# Side-chain changes in a minibinder against a NERD domain-containing protein

The target is a NERD domain-containing protein, possibly a single domain of it: MDRKKITNFLGNLLVQEKFSGMGKYWAREVSIDPWAAKGKPKRVDFMQFVPDGQCAVSAIEKGIFVCYEIKSCKKDVYSGNGLNFLGEKNYIVTTMECYKELLQDLRDGTFARHLYEVAPGSSFHFGIMVAVPFMSEITDEFENPTKIDSENGRWKLSVIKQCNPGLRTRPMAELLFCMLRSGH

The starting design is a 91-residue helical minibinder: SRLPKLDLSTPEGMRAFIDEIEKLADSVIANNPLSQEQKDKLRFFVRKAREKSGDIDTVYYYFEQVVYVVMRAGLRGKYADDINDIDANAR

Co-folded model of the target and the binder:
């Protein structure tokens, strides 16, 4: 499956798993204006707002943003694009193969140094989700990955690297407005 | 509480590293009200780390799975120093 097909597969799976149903507040392809006069706009593949309980004023004021970035392979991860980590929680959504190729870099600090270069000043609070067959245990898939095939059974996203929540880097009103502005 | 520097390229160093992972898991099991599922996961991940002791990245994966059980149980703060000492040896 080529990179574009993998990207589409992961994006569709994310929408189905996390954003379908009532009470889901999300947008795709969210553009965030630069704060610096010569800064470049940031692009978030998927941004979700999660209120703290029912949608009352206090639940909204205590709500958090969860940002998701689709990465089809290790080259895509290191492209210098899309690793903005603007929410209290942020996830890279990828394949088991990509995660396993990243694992040494995650352990030895190589990936952290890359983030420092491409997103200086970011909090780097992120986790990783991987696509696995719906009936599979993630540890079994780690050891014996199933090849991604959109025509072969039902799939799910499973968290393989947990995200410790961190600080949001933009005001809530700005992020909510950017989500509305995206129109998706 | 502080671990000596371990040479994970040697079988002896890797065994000592996995022993520290097991010590963490055993302490968490012994000293906290965990569900049976949580206890079983901790023991399983330590066993897998030992089975895969020839592959540091795989051992690190199973160490992180132990940490995630601790975190989901709300215990990361209680074991933060132990976790950080072990993690520092994985670099």
């Amino acid at each position: 499956m080529d990179r574009k097909k993998i990207t589409n597969f992961l994006g569709n799976l994310l929408v189905q798993e996390k954003f379908s149903g009532m009470g889901k507040y999300w947008a795709r392809e969210v553009s965030i204006d630069p704060w610096a006069a010569k800064g470049k706009p940031k692009r978030v593949d998927f941004m979700q707002f999660v209120p703290d309980g029912q949608c009352a004023v206090s639940a909204i004021e205590k709500g958090i943003f969860v940002c998701y970035e689709i990465k089809s392979c290790k080259k895509d991860v290191y492209s210098g694009n899309g690793l903005n980590f603007l929410g209290e929680k942020n996830y890279i959504v990828t394949t088991m193969e990509c995660y396993k190729e990243l694992l040494q870099d995650l352990r030895d600090g190589t990936f952290a140094r890359h983030l420092y270069e491409v997103a200086p000043g970011s909090s780097f609070h992120f986790g990783i989700m991987v696509a696995v067959p719906f009936m599979s245990e993630i540890t079994d898939e780690f050891e014996n990955p199933t090849k991604i095939d959109s025509e072969n059974g039902r799939w799910k996203l499973s968290v393989i690297k947990q995200c410790n929540p961190g600080l949001r880097t933009r005001p809530m009103a700005e992020l909510l407005f950017c989500m509305l502005r995206s129109g998706h | 509480s502080r671990l000596p520097k371990l040479d994970l390229s040697t079988p002896e160093g890797m065994r000592a590293f996995i022993d520290e992972i097991e010590k963490l898991a055993d302490s968490v099991i012994a000293n906290n009200p965990l569900s049976q599922e949580q206890k079983d996961k901790l023991r399983f991940f330590v066993r897998k780390a030992r089975e895969k002791s020839g592959d540091i990245d795989t051992v690190y994966y199973y160490f992180e799975q132990v940490v995630y059980v601790v975190m989901r149980a709300g215990l990361r703060g209680k074991y933060a120093d132990d976790i950080n000492d072990i993690d520092a040896n994985a670099r």

The site spans a helical patch from Tyr99 to Asp108, another bearing Thr139, Phe142 and Glu143, and a strand and loop from Val159 to Asn164. The binder meets it mainly through helix 3. Residues numbered 99 and above are the target's; all others named here are the binder's.

All structures and binding outcomes are computational estimates, and none has been measured. Each step alters the baseline, the best design so far, and its changes carry forward only if it comes out ahead.

## D57W+R72S

What happens when helix 3 takes tryptophan at 57 and serine at 72? Predicted affinity is far lower. Trp57 still touches target Leu103, Gln104 and Arg107 but cannot form Asp57's salt bridge to Arg107, which leaves binder Ile56 and Ala90 and pairs with Asp87. Ser72 loses a marginal contact with Gln162. Disruption around Arg107 is the likelier cause, though the changes are not separated.

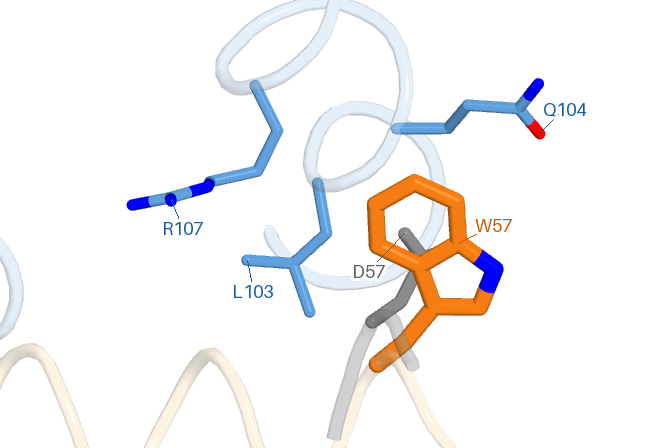
D57W beside Leu103, Gln104 and Arg107, with the old side chain gray, the new one orange and target residues blue. These views use one predicted model apiece and draw its polar contacts as dashes; the text goes by what most predictions agree on, which may be fewer bonds.

## A90F

How does phenylalanine compare with alanine at 90, in helix 4? It comes out ahead in the prediction and joins the baseline. Both residues rest against target Arg107 and hydrogen-bond to it through the backbone, but the ring offers more surface. Binder Tyr60 also gains contacts with Leu103 and Leu106, suggesting a snugger patch.

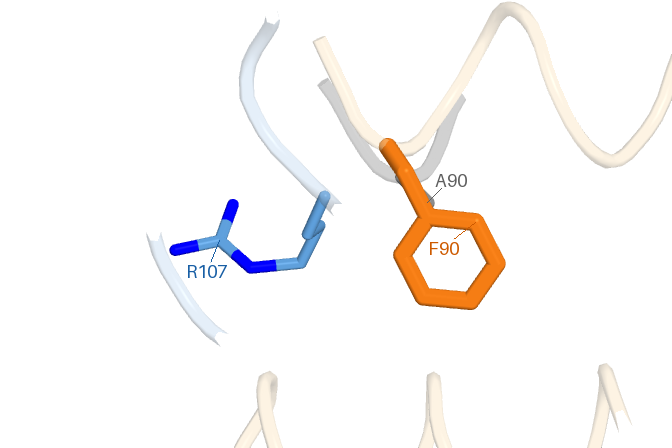
A90F next to target Arg107.

## K52M

What does methionine do in place of Lys52, in helix 2? It is expected to reduce affinity. The baseline's lysine forms a salt bridge with target Glu143, whereas the uncharged methionine finds no lasting contact. Binder Met71 also slips off Gln162.

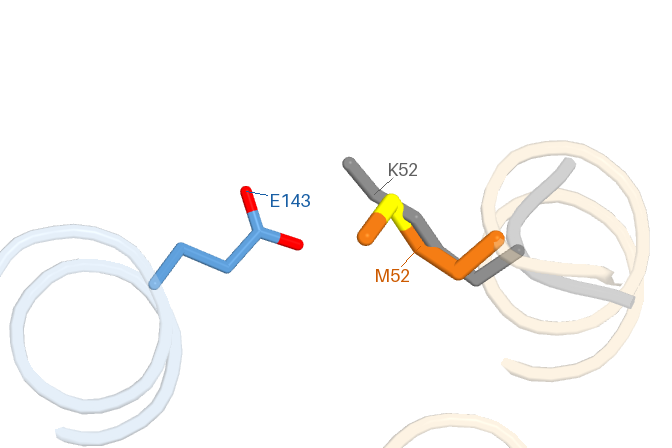
K52M near target Glu143.

## I56E+D57N

What if helix 3's negative charge moves from 57 to 56? Predicted affinity is about the same. Glu56 takes over the salt bridge to target Arg107, and Asn57 hydrogen-bonds to that arginine, so keeping an acid nearby may compensate. Elsewhere, binder Thr58 and Tyr68 gain contacts while Glu64 and Phe90 lose polar ones.

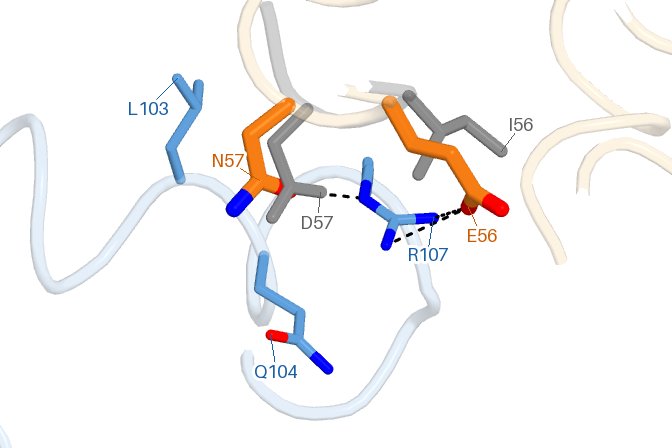
I56E+D57N with target Leu103, Gln104 and Arg107.

## F90Y

Does adding a hydroxyl to the ring at 90 matter? The change is predicted to destabilize the complex. Tyr90 still lies against target Arg107 but loses the backbone hydrogen bond, perhaps because the hydroxyl shifts its seating. Binder Glu64 also loses its salt bridge to Lys161, although Tyr68 gains contacts nearby.

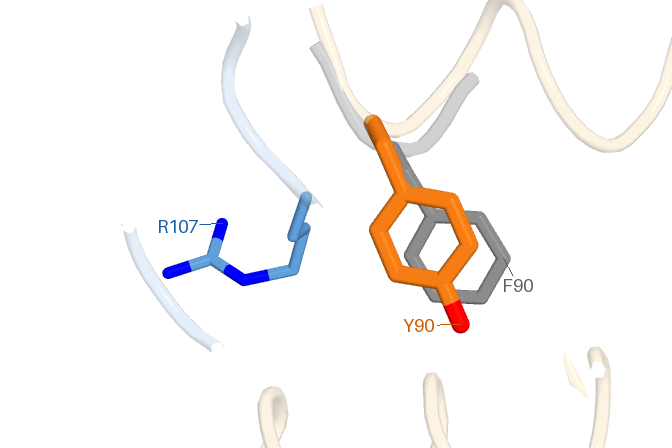
F90Y beside target Arg107.

## Y60R

How does arginine fare at 60, in helix 3? It comes out far behind in the prediction, with no reliable placement of the binder. Tyr60 covers target Leu103, Leu106 and Arg107. A positive charge plausibly suits neither the leucines nor the neighboring arginine.

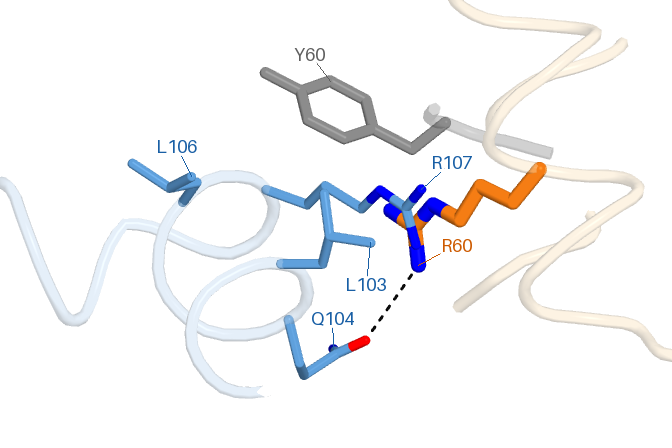
Y60R with target Leu103, Gln104, Leu106 and Arg107.

## F44L+R76V

What follows from leucine at 44 in helix 2 and valine at 76 in helix 4? Expected affinity hardly moves. Phe44 and Arg76 only graze target Thr139 and Asn164, respectively, so little seems lost when their replacements fall out of contact.

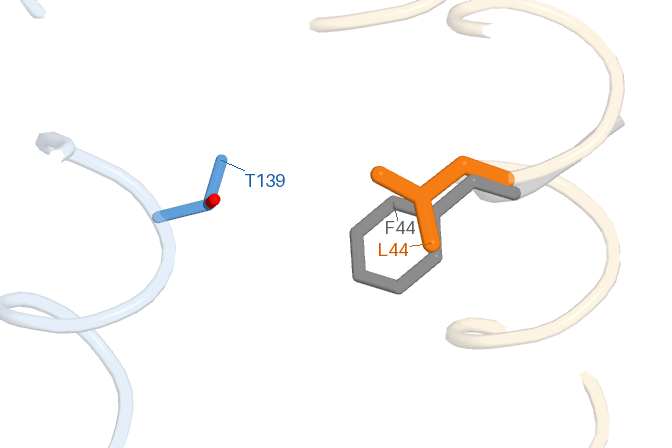
F44L near target Thr139.

## Y61H

What if histidine replaces Tyr61, in helix 3? Predicted affinity is higher, and His61 enters the baseline. It keeps contact with target Tyr99, Phe142 and Ile160, trades Thr139 for Leu103, and adds a hydrogen bond to Tyr99. Binder Tyr62 now reaches Phe142 too. The smaller ring appears to fit this largely hydrophobic pocket while giving Tyr99 a polar partner.

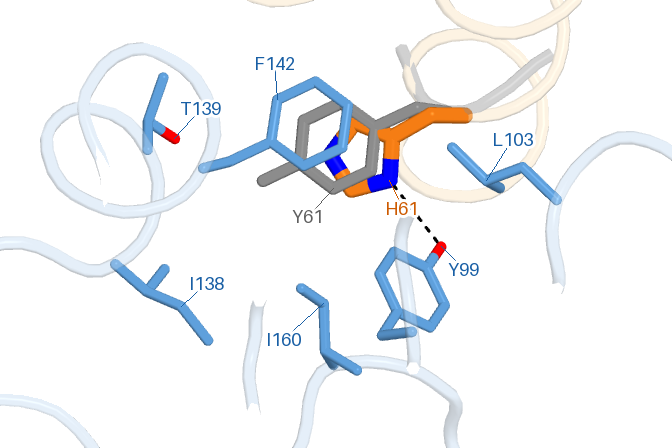
Y61H among target Tyr99, Leu103, Ile138, Thr139, Phe142 and Ile160.

## F44N+R72S

How do small polar residues perform at 44 and 72? The variant is roughly level with the baseline in the prediction. Asn44 gives up the ring's contact with target Thr139, while Ser72 hydrogen-bonds to Gln162, which arginine only brushes. Loss and gain may cancel.

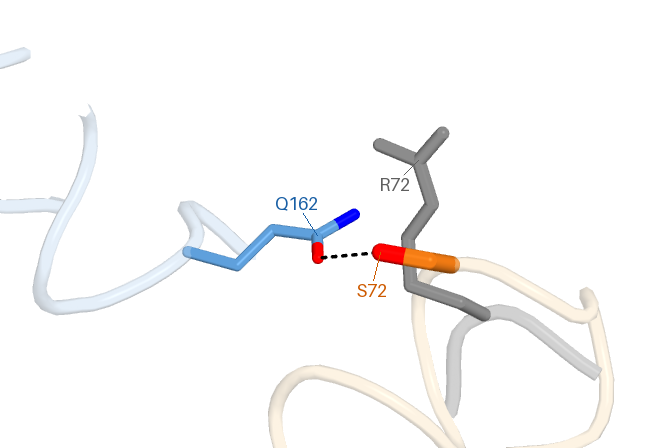
R72S beside target Gln162.

## Y62L

What is the effect of leucine at 62, in helix 3? It is expected to reduce affinity. Tyr62 lies against target Thr139 and Phe142 and hydrogen-bonds to Glu143. Leucine, shorter and without a hydroxyl, holds none of these contacts.

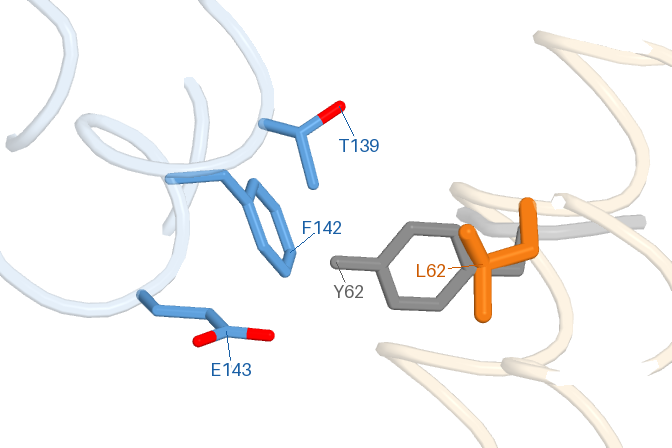
Y62L with target Thr139, Phe142 and Glu143.

## F44A+R72V

What about alanine at 44 with valine at 72? The pair is predicted to destabilize the complex severely, and no dependable binding arrangement emerges. In the baseline, Phe44 touches target Thr139 and Arg72 skims Gln162. These modest contacts do not explain the drop, especially as F44N+R72S is tolerated.

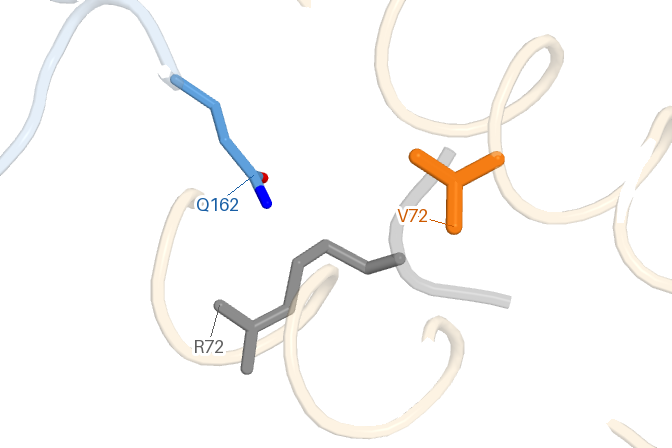
R72V near target Gln162, with the variant laid onto the baseline's pose.

## Y60Q

How does uncharged glutamine do at 60? Predicted affinity is far lower, and the binder cannot be placed with confidence. Since glutamine and arginine fare alike, the shared problem is probably the loss of the aromatic ring against target Leu103, Leu106 and Arg107.

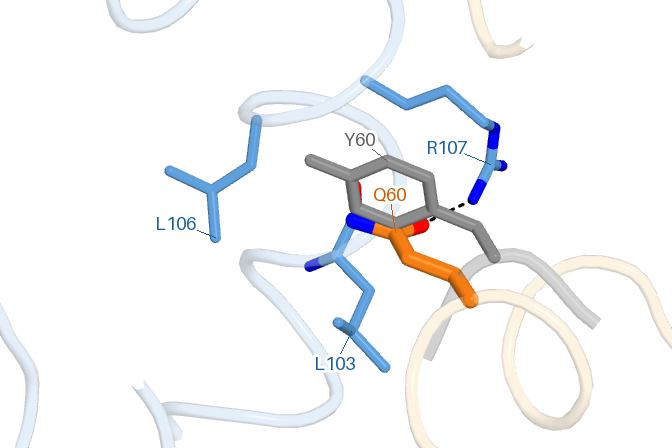
Y60Q with target Leu103, Leu106 and Arg107.

## Y68F+M71E

What do phenylalanine at 68 and glutamate at 71 do, late in helix 3? They leave predicted affinity essentially unchanged. Both keep their predecessors' contact with target Gln162. Phe68 adds Val159, and Glu71 hydrogen-bonds to Asn164 where methionine simply rests on it. This edge seems to accept either chemistry.

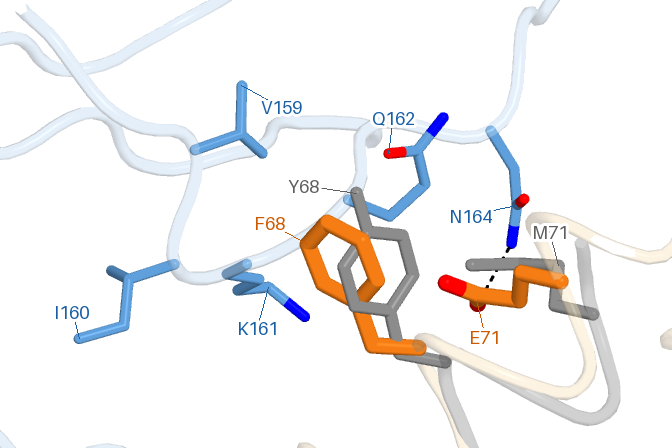
Y68F+M71E along target Val159, Ile160, Lys161, Gln162 and Asn164.

## H61I

How does isoleucine compare with His61? It comes out far behind in the prediction. Ile61 still touches target Tyr99, Phe142 and Ile160 but loses Leu103 and the hydrogen bond to Tyr99. Binder Lys48's salt bridge to Glu143 goes too, as do contacts from Phe44 and Asp57. With histidine and tyrosine both ranking higher, the pocket seems to prefer a flat, polar ring.

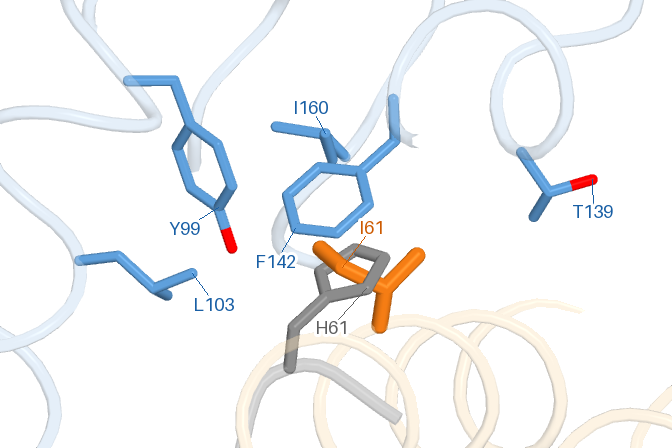
H61I among target Tyr99, Leu103, Thr139, Phe142 and Ile160.

## E64M+Y68N

What happens with methionine at 64 and asparagine at 68, both in helix 3? Together they are expected to enhance affinity, and both join the baseline. Glu64 scarcely reaches target Lys161, whereas Met64 lies against it and Tyr99. Asn68 keeps tyrosine's contact with Gln162, adds Lys161, and hydrogen-bonds to the backbone of Ile160 and Gln162, as suits a short amide beside a strand. Binder Arg72 also gains a bond to Val159's backbone. Neither change can be credited alone.

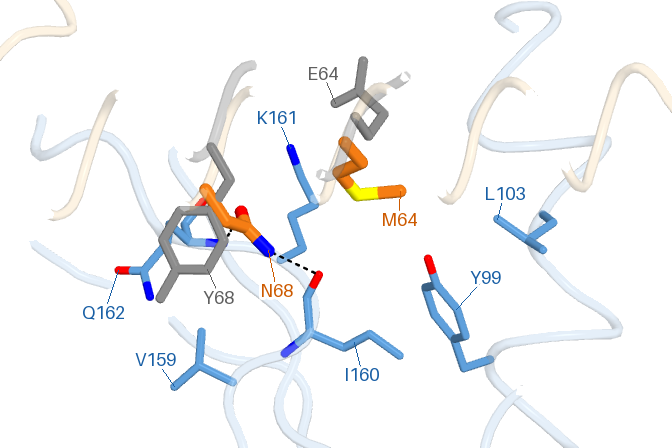
E64M+Y68N with target Tyr99, Leu103 and Val159 through Gln162.

## K52H+M71Q

Do histidine at 52 and glutamine at 71 make a difference? The prediction is about even. Lys52 is only marginally in contact with target Glu143 in this baseline, and His52 hydrogen-bonds to it. Gln71 stays on Gln162 and exchanges contact with Asn164 for a bond to Cys163's backbone. Such bonds may do little more than replace those to water.

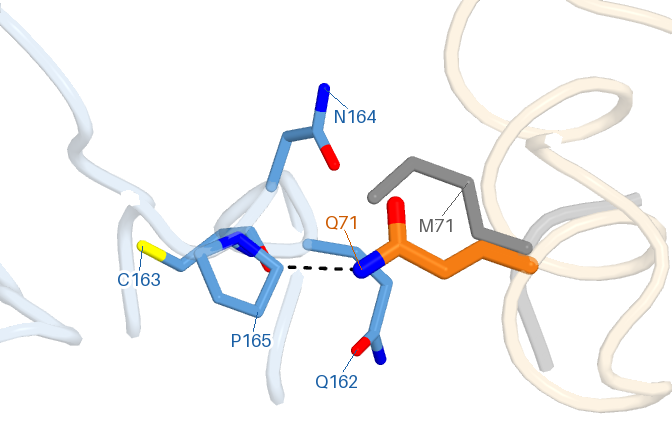
M71Q beside target Gln162, Cys163, Asn164 and Pro165.

## R72T

What if Arg72 shortens to threonine? Predicted affinity stays about the same. Thr72 loses the hydrogen bond to target Val159's backbone and only brushes Gln162, suggesting that these peripheral contacts contribute little.

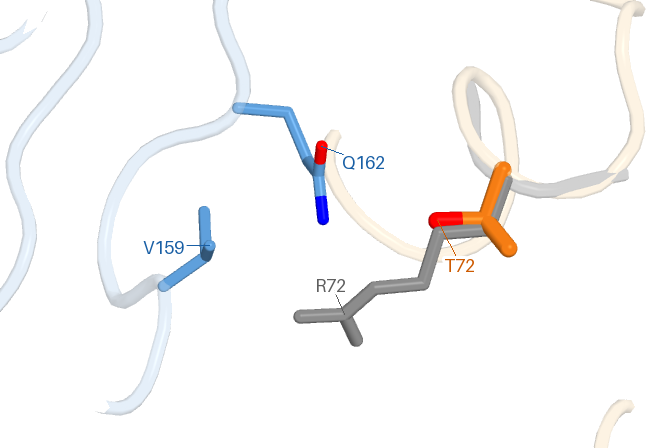
R72T near target Val159 and Gln162.

## D57N

How does asparagine at 57 fare on its own? It is expected to leave affinity much as it is, so Asp57 stays. Hydrogen bonds to target Gln104 and Arg107 replace the salt bridge. A polar partner seems sufficient here, even without an acid at 56.

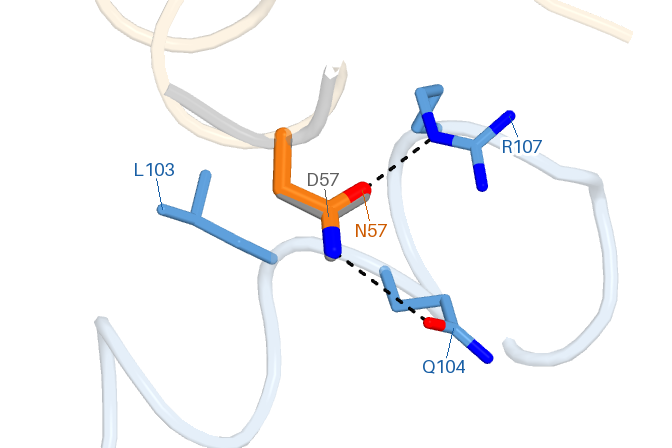
D57N with target Leu103, Gln104 and Arg107.

## The resulting design and the target's preferences

The best design carries A90F+Y61H+E64M+Y68N and comes out far ahead of the start in the prediction, with a confidently modelled interface: SRLPKLDLSTPEGMRAFIDEIEKLADSVIANNPLSQEQKDKLRFFVRKAREKSGDIDTVYHYFMQVVNVVMRAGLRGKYADDINDIDANFR

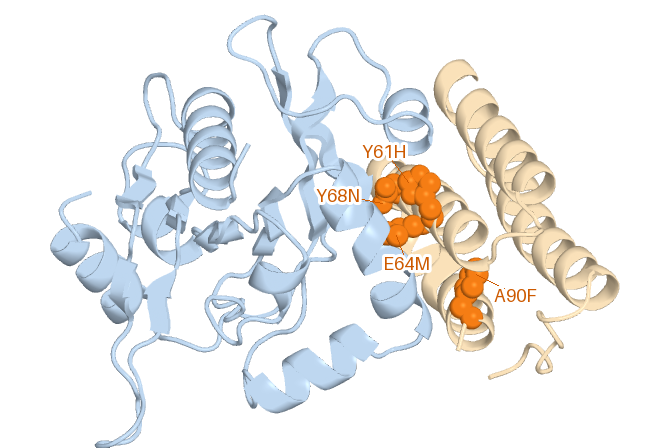
The final complex, with the target pale blue, the binder pale orange and side chains that differ from the start as orange spheres.

The predictions favor an interface carried by the rings of helix 3: Tyr60 over target Leu103, Leu106 and Arg107, His61 bonded to Tyr99, and Tyr62 reaching Phe142 and Glu143. Further along, they favor Met64 and Asn68 as a pair, combining nonpolar contact with hydrogen bonds to the target's backbone. Target Arg107 is best served by phenylalanine at 90 and aspartate or asparagine at 57, and Glu143 by Lys48 and a polar residue at 52.

Binder positions 44, 71, 72 and 76 allow more variety, although F44A+R72V shows a limit. The predictions argue against removing the rings at 60, 61 or 62, and against methionine at 52, tyrosine at 90 and probably tryptophan at 57.